# Designing a nanobody against HypC

The target was the bacterial hydrogenase expression/formation protein HypC.

Target sequence: MCLAVPGKLIEKKENTGVVELMGVKREVSLILCPSASVNDYVLVHAGFVIDVVDEEAALATIKLLQELEEKNAEHHFAN

Starting nanobody, numbered sequentially rather than by an antibody scheme: QVQLQESGGGLVQAGGSLRLSCAASGSTSGISAMGWYRQAPGKEREFVAAISDIGIANYADSVKGRFTISRDNAKNTVYLQMNSLKPEDTAVYYCAVFYEDNVLPAYWGQGTQVTVSS

Predicted complex (target, then binder):
Amino acid sequence: MCLAVPGKLIEKKENTGVVELMGVKREVSLILCPSASVNDYVLVHAGFVIDVVDEEAALATIKLLQELEEKNAEHHFAN
Amino acid sequence: QVQLQESGGGLVQAGGSLRLSCAASGSTSGISAMGWYRQAPGKEREFVAAISDIGIANYADSVKGRFTISRDNAKNTVYLQMNSLKPEDTAVYYCAVFYEDNVLPAYWGQGTQVTVSS
Repeated sequence: MCLAVPGKLIEKKENTGVVELMGVKREVSLILCPSASVNDYVLVHAGFVIDVVDEEAALATIKLLQELEEKNAEHHFAN
Repeated sequence: QVQLQESGGGLVQAGGSLRLSCAASGSTSGISAMGWYRQAPGKEREFVAAISDIGIANYADSVKGRFTISRDNAKNTVYLQMNSLKPEDTAVYYCAVFYEDNVLPAYWGQGTQVTVSS
């Protein structure tokens, strides 16, 4: 099972780019999905953008990830 | 270190077909994608096709519909089926591998010549 992570493409330079998720930036290859544009939401697998995804779906997924992060922090401090 | 061995090049008439193979050996754990680039005399090396470990592929516009990339993950081998070849496809074809931490190819093969006669 391969994990694909949503993020926002914030920089693009030829066949490389930078994707941001929850404040964390990662360099990625665009060689497999050169049609992705800056400000698109994308899926990243193994350092490659593999798809452009719908903004509303991406934001919903990101919000869920943020909520999980907040719940983990609440649980850690309560103990 | 990864070693890449290309094969399958040669001389073919326009309209013909060739199949290239590239086998990776050595430290192949972590190869996230494999692909093909080509370089004609006096020109820069250019992208031809690449395929990820989960089968997502892309092609240069100049070869779409004529070339098909595939891979055998168990053998760490990538293939390029080249159909409807044109004289413009004449080049040295290089196999390349990507690792997850690299946005550019990490290792290159020695190259195999493809010559398409008119």

Every structure here is a computed model, and every binding outcome is a prediction drawn from those models.

## 1. I51F/E100W

We begin with I51F/E100W, which scored level with the parent sequence, here the starting nanobody. In CDR3, glutamate 100 had rested on the target's A46, and tryptophan reached target H45 as well. In CDR2, phenylalanine 51 gave up isoleucine's faint contact with target L32. The added aromatic surface brought no net benefit, and neither substitution was kept.

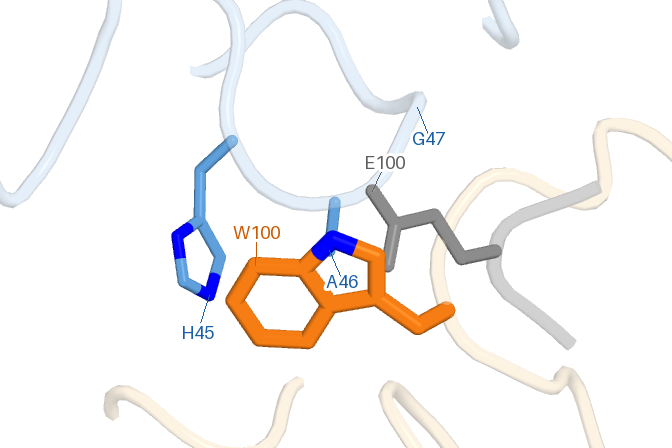
E100W beside target H45, A46 and G47, with the old side chain gray, the new one orange and target residues blue. Only one of the repeated predictions is pictured each time, with dashes for its possible hydrogen bonds; a bond that most other predictions lack is treated as absent in the text.

## 2. A50M/I54T

The CDR2 pair A50M/I54T scored below the parent sequence. Binder A50 had grazed target L32, and I54 had leaned on target H45, but this design could not be placed reliably. Methionine may have crowded a small space, or threonine may have offered the histidine ring too little nonpolar surface.

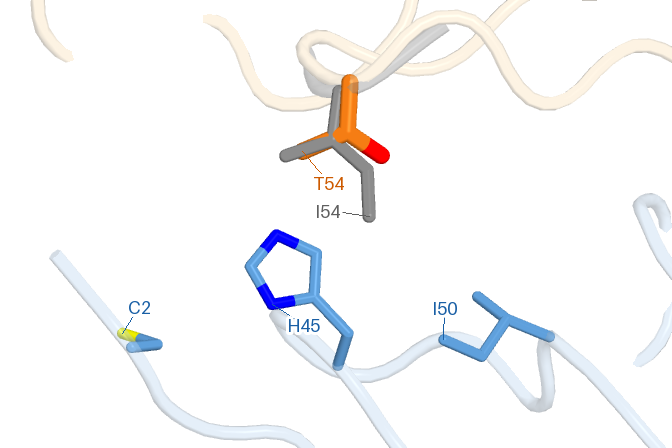
I54T with target C2, H45 and I50.

## 3. A33V/V103P/A106P

With A33V/V103P/A106P, the design scored above the parent sequence and replaced it. In CDR1, valine 33 kept alanine's contact with target F48 and added target L32, a natural pairing of hydrophobic side chains. In CDR3, proline 103 lay along the target strand at E27, V28 and S29, where valine had met T16, E27 and V28.

Binder P106, like the alanine before it, made no lasting contact, while binder D101 gained a backbone hydrogen bond to target A46. The prolines may have steadied CDR3, though no single substitution can take the credit.

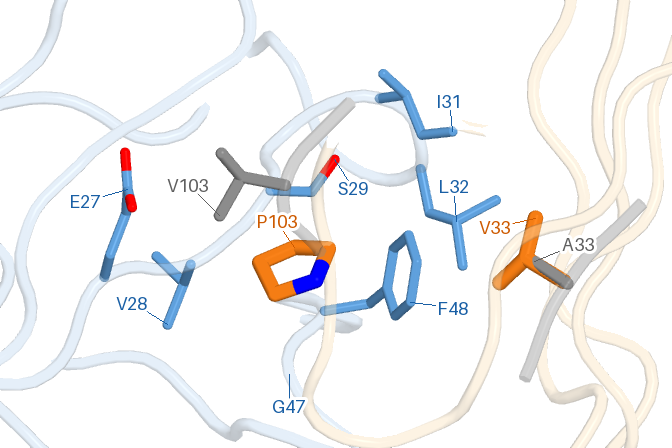
V103P and A33V among target E27, V28, S29, I31, L32, G47 and F48.

## 4. S32G/I51L

S32G/I51L tied with the parent sequence and was set aside. Binder S32, in CDR1, had brushed target A46 and F48, and glycine brushed only F48. Leucine 51 stayed as marginal to target L32 as isoleucine had been. Binder D53 lost its hydrogen bond to target H45, perhaps offset by new packing of binder F47 and I56 against the target's I31–L32 loop.

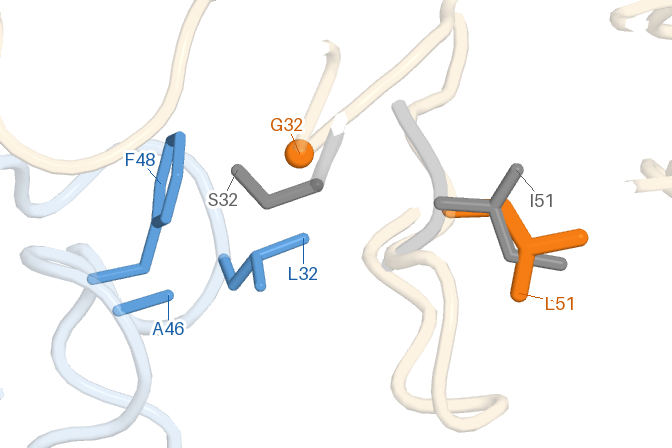
S32G and I51L near target L32, A46 and F48.

## 5. I54L/F98I/Y99S

The design carrying I54L/F98I/Y99S scored below the parent sequence. Leucine 54 still met target H45. In CDR3, isoleucine 98 still met target I31 and F48, and serine 99, like tyrosine, only skimmed F48. Elsewhere, binder D101 lost its backbone bond to target A46, and P103 left target S29. Removing two aromatic rings may have loosened the loop's fit, even with the same partners.

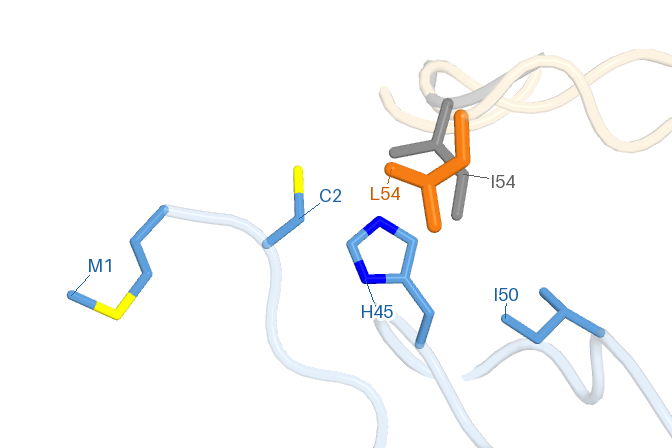
I54L with target M1, C2, H45 and I50.

## 6. S32W/I56Y

Next came S32W/I56Y, which scored far below the parent sequence. Tryptophan 32 pressed on target H45, A46 and F48, where serine had made only light contact. In CDR2, tyrosine 56 took over isoleucine's place on target I50. Binder D53 lost its bond to target H45, but design 4 had tolerated that. The rings may simply have fitted poorly: more contact did not mean stronger predicted binding.

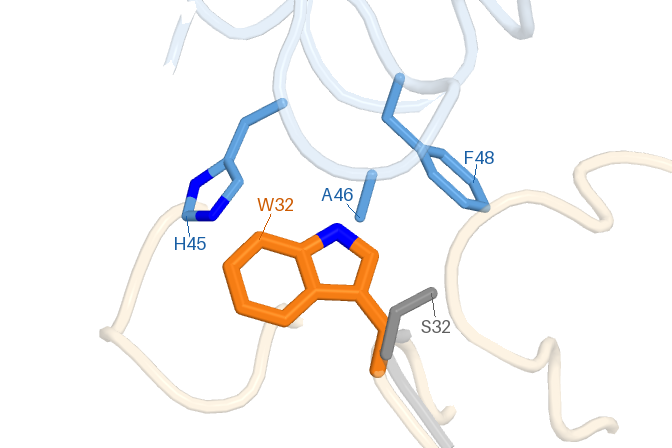
S32W against target H45, A46 and F48.

## 7. I54R/I56L

I54R/I56L also scored far below the parent sequence, and yielded no dependable complex. The two CDR2 isoleucines had covered target H45 and I50, respectively. Arginine brought a long, charged chain to a site of nonpolar packing, which seems the likelier problem, although leucine's different branching could also have mattered.

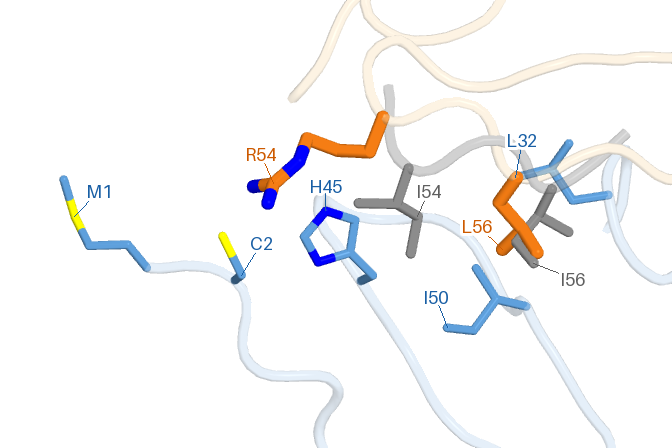
I56L and I54R with target M1, C2, L32, H45 and I50.

## 8. I51L/F98I/D101G

For I51L/F98I/D101G, the score fell far below that of the parent sequence, and the binding geometry was left uncertain. Binder I51 had been peripheral, but F98 had covered target I31 and F48. In CDR3, D101 had formed a salt bridge with target R26, alongside its backbone bond to target A46. Shrinking a hydrophobic anchor while removing a charge and freeing the backbone may have destabilized the loop.

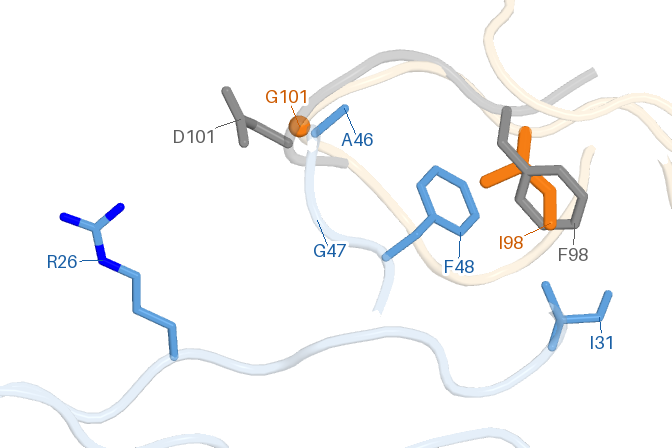
F98I and D101G with target R26, I31, A46, G47 and F48.

## 9. A50K/I56Y

The combination A50K/I56Y scored far below the parent sequence. No convincing placement emerged. Binder A50 had sat just within reach of target I31 and L32, an unwelcoming, hydrophobic setting for lysine's charge. Tyrosine again replaced the isoleucine on target I50, as in design 6, so either substitution could have been responsible.

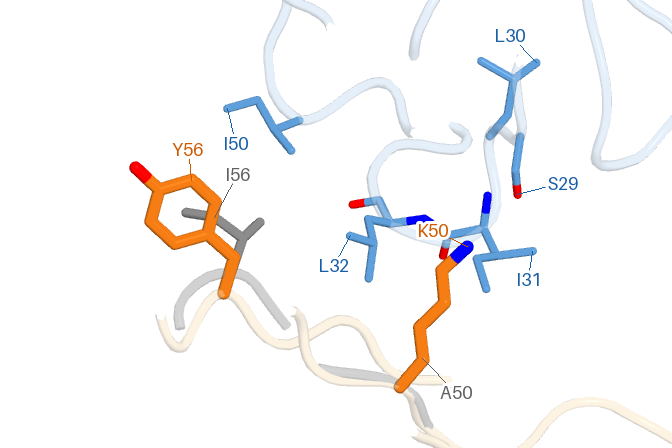
I56Y and A50K laid onto the parent's pose, near target S29, L30, I31, L32 and I50.

## 10. S32F/N58D

S32F/N58D produced a design that scored far below the parent sequence. Its position on the target was unresolved. In CDR2, N58 had hydrogen-bonded to the backbone of target I31 and rested against target L32 and P34. Aspartate has a similar shape, but it is charged and lacks the amide's hydrogen-bond donor. Phenylalanine also put a ring in place of the lightly touching binder S32, so the cause remained ambiguous.

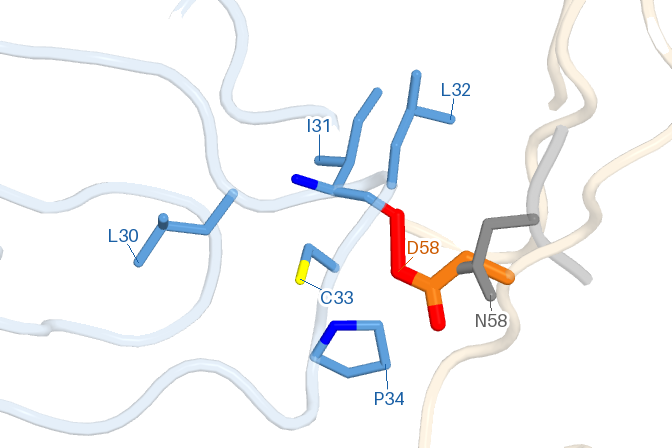
N58D beside target L30, I31, L32, C33 and P34.

## 11. V33R/F98V/L104T

When V33R/F98V/L104T was introduced, the design scored far below the parent sequence and gave no trustworthy model. Binder V33 and F98 had together covered target I31, L32 and F48, while L104 in CDR3 lay on target T16. Arginine added charge at the hydrophobic patch, and the other substitutions removed nonpolar surface, plausibly undermining the center of the interface.

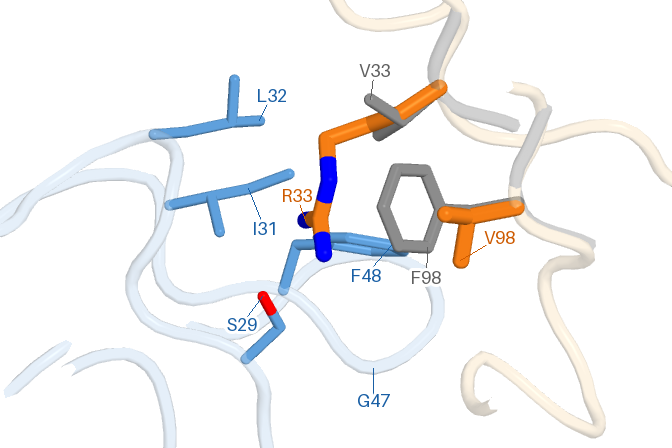
V33R and F98V laid onto the parent's pose, near target S29, I31, L32, G47 and F48.

## 12. V33A/S52A/I56T

V33A/S52A/I56T scored below the parent sequence. Alanine 33 held on to target F48 but no longer reached target L32. In CDR2, alanine 52 only grazed that leucine, as serine had, and threonine 56 stayed on target I50. Binder F98 lost target I31, and D101 lost its backbone bond, suggesting that thinner central packing had shifted CDR3.

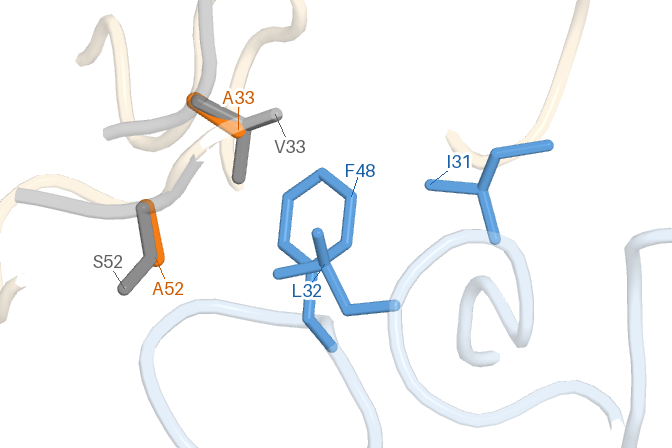
V33A and S52A with target I31, L32 and F48.

## 13. F98W/P105R

The CDR3 pair F98W/P105R scored above the parent sequence, and both substitutions were carried forward. Tryptophan 98 met the same target I31 and F48 as phenylalanine, with a broader ring that probably covered them more fully. Binder position 105 had no persistent contact before or after, though an indirect effect was possible.

Binder P103 traded target S29 for G47 and F48, and binder S32 gained a hydrogen bond to the backbone of target A46. Binder D101 lost its own bond there, so an improvement did not require it.

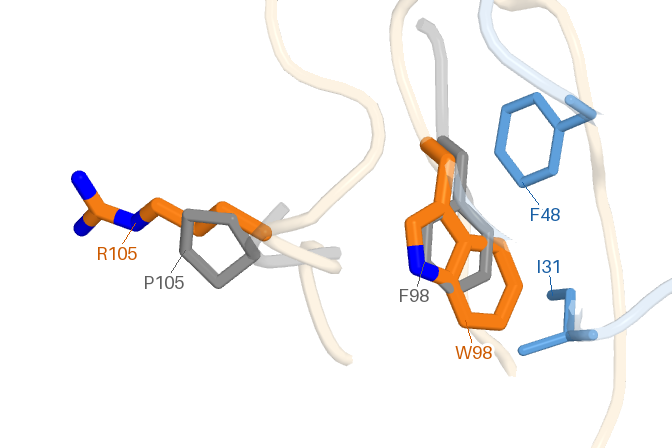
F98W and P105R, shown with target I31 and F48.

## 14. A57S/W98L/E100S

A57S/W98L/E100S scored below the new parent sequence. Leucine 98 retained target F48 but lost target I31, which tryptophan had also covered. Serine 100 still lay on target A46, and serine 57 in CDR2 only brushed target L32, as alanine had. The lost coverage was the clearest explanation: every design with an aliphatic residue at binder position 98 had fallen, though always alongside other substitutions.

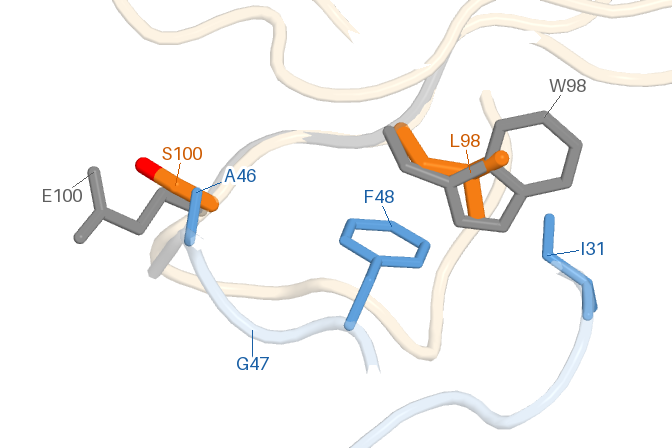
W98L and E100S with target I31, A46, G47 and F48.

## 15. S32A/I56T/N102I

With S32A/I56T/N102I, the design scored above the parent sequence and took its place. Alanine 32 gave up serine's hydrogen bond to target A46 and its packing on target F48. Threonine 56, branched like isoleucine, stayed on target I50. In CDR3, neither asparagine nor isoleucine at 102 made lasting contact.

Binder D101 regained its backbone bond to target A46, and P103 added target V28 and S29, although L104 left S29. The gain may have come from a better-seated CDR3. I56T had also appeared in design 12, so it was no guarantee of improvement.

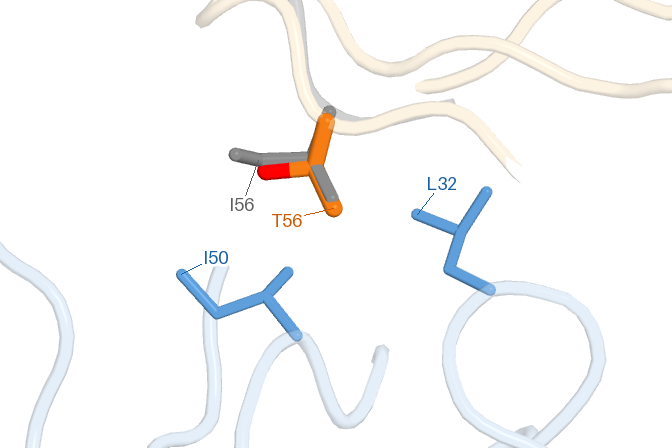
I56T with target L32 and I50.

## 16. V33A/I51T/A57G

V33A/I51T/A57G scored far below the parent sequence. Alanine 33 still touched target F48, and binder positions 51 and 57 remained at the fringe of target L32. Yet binder D101 lost its backbone bond, and P103 left target V28 and S29. Both designs containing V33A had now lost that bond, hinting that valine supported CDR3. Threonine and glycine may also have loosened CDR2.

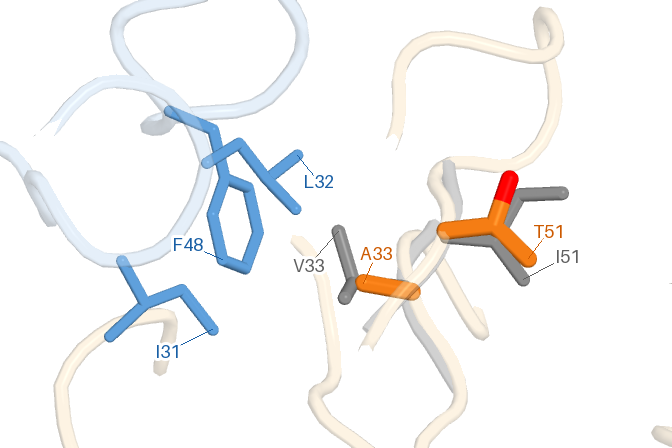
V33A and I51T near target I31, L32 and F48.

## 17. I51L/D101G

The pairing I51L/D101G scored below the parent sequence. Leucine 51 again made only slight contact with target L32, and glycine 101 kept the backbone bond to target A46, so the contacts did not explain the drop. Since I51L had been tolerated in design 4, glycine's flexibility or missing charge was the likelier cost.

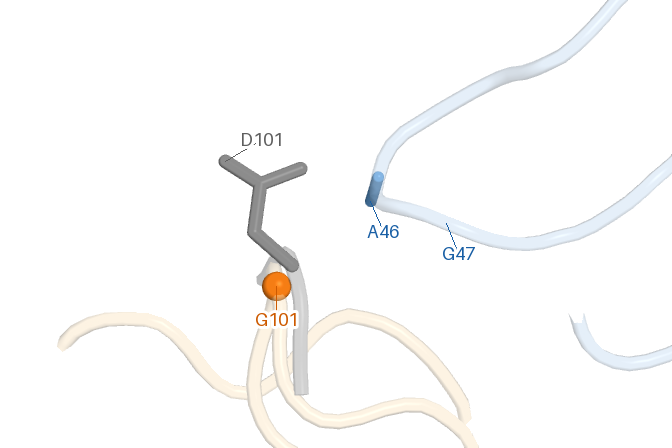
D101G beside target A46 and G47.

## 18. D101E/L104N

D101E/L104N scored about the same as the parent sequence and was not adopted. Glutamate 101 preserved the negative charge and backbone bond while adding packing on target A46. Asparagine 104 stayed on target T16 and replaced leucine's packing on target E27 with a hydrogen bond. This stretch of the target appeared to accept either polar or nonpolar contact.

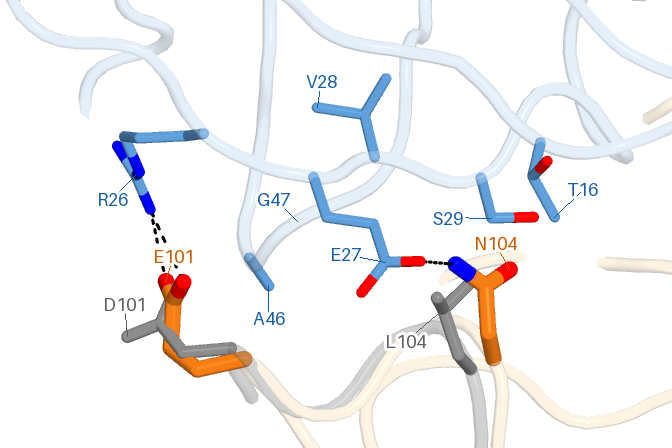
L104N and D101E with target T16, R26, E27, V28, S29, A46 and G47.

## 19. A50L/I51V/N58Y

In CDR2, A50L/I51V/N58Y scored below the parent sequence. Leucine 50 packed against target I31 and L32, which alanine had only approached, and valine 51 remained peripheral. Tyrosine 58 kept asparagine's packing on target L32 and P34 but lost the hydrogen bond to the backbone of target I31. The extra hydrophobic bulk apparently could not replace that bond, or itself crowded the loop.

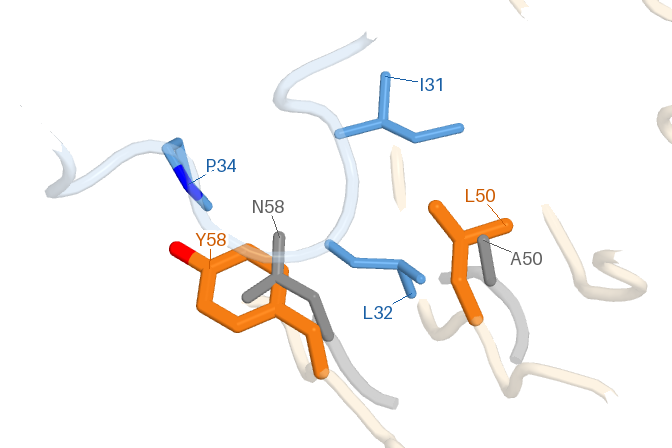
N58Y and A50L against target I31, L32 and P34.

## What the predictions favor for HypC

Design 15 was the best overall. It scored far above the starting nanobody, with a confidently modeled interface, and carried S32A/A33V/I56T/F98W/N102I/V103P/P105R/A106P.

Final sequence: QVQLQESGGGLVQAGGSLRLSCAASGSTSGIAVMGWYRQAPGKEREFVAAISDIGTANYADSVKGRFTISRDNAKNTVYLQMNSLKPEDTAVYYCAVWYEDIPLRPYWGQGTQVTVSS

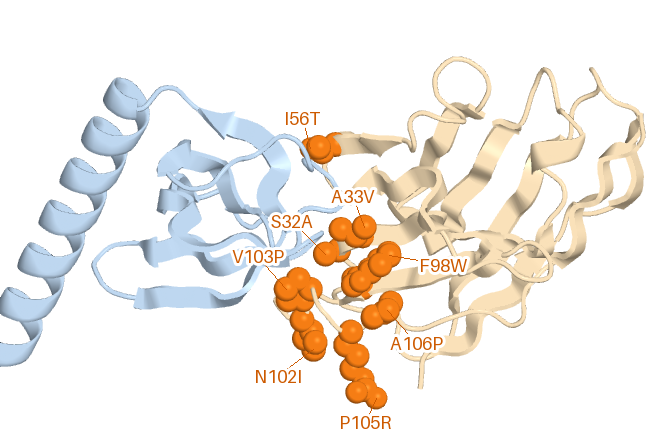
The final complex, with the target pale blue, the binder pale orange and side chains that differ from the start as orange spheres.

The predictions favor hydrophobic cover for target I31 and F48: a large aromatic at binder position 98, with valine at 33 also resting on F48. In CDR2, they favor N58 bonding to the backbone of target I31, D53 bonding to target H45, I54 packing on that histidine, and a compact, branched residue at 56 against target I50.

In CDR3, they favor P103 across target V28, S29, G47 and F48, and an acidic residue at 101 with its backbone near target A46. Binder E100 on target A46 and L104 on target T16 and E27 completed the interface, and both positions seemed more forgiving.

The predictions argue against large side chains at binder positions 32 and 50, tyrosine at 56, positive charge at 33, 50 or 54, aliphatic residues at 98, glycine at 101, and replacing N58. Because substitutions always came in groups, each preference remains an inference.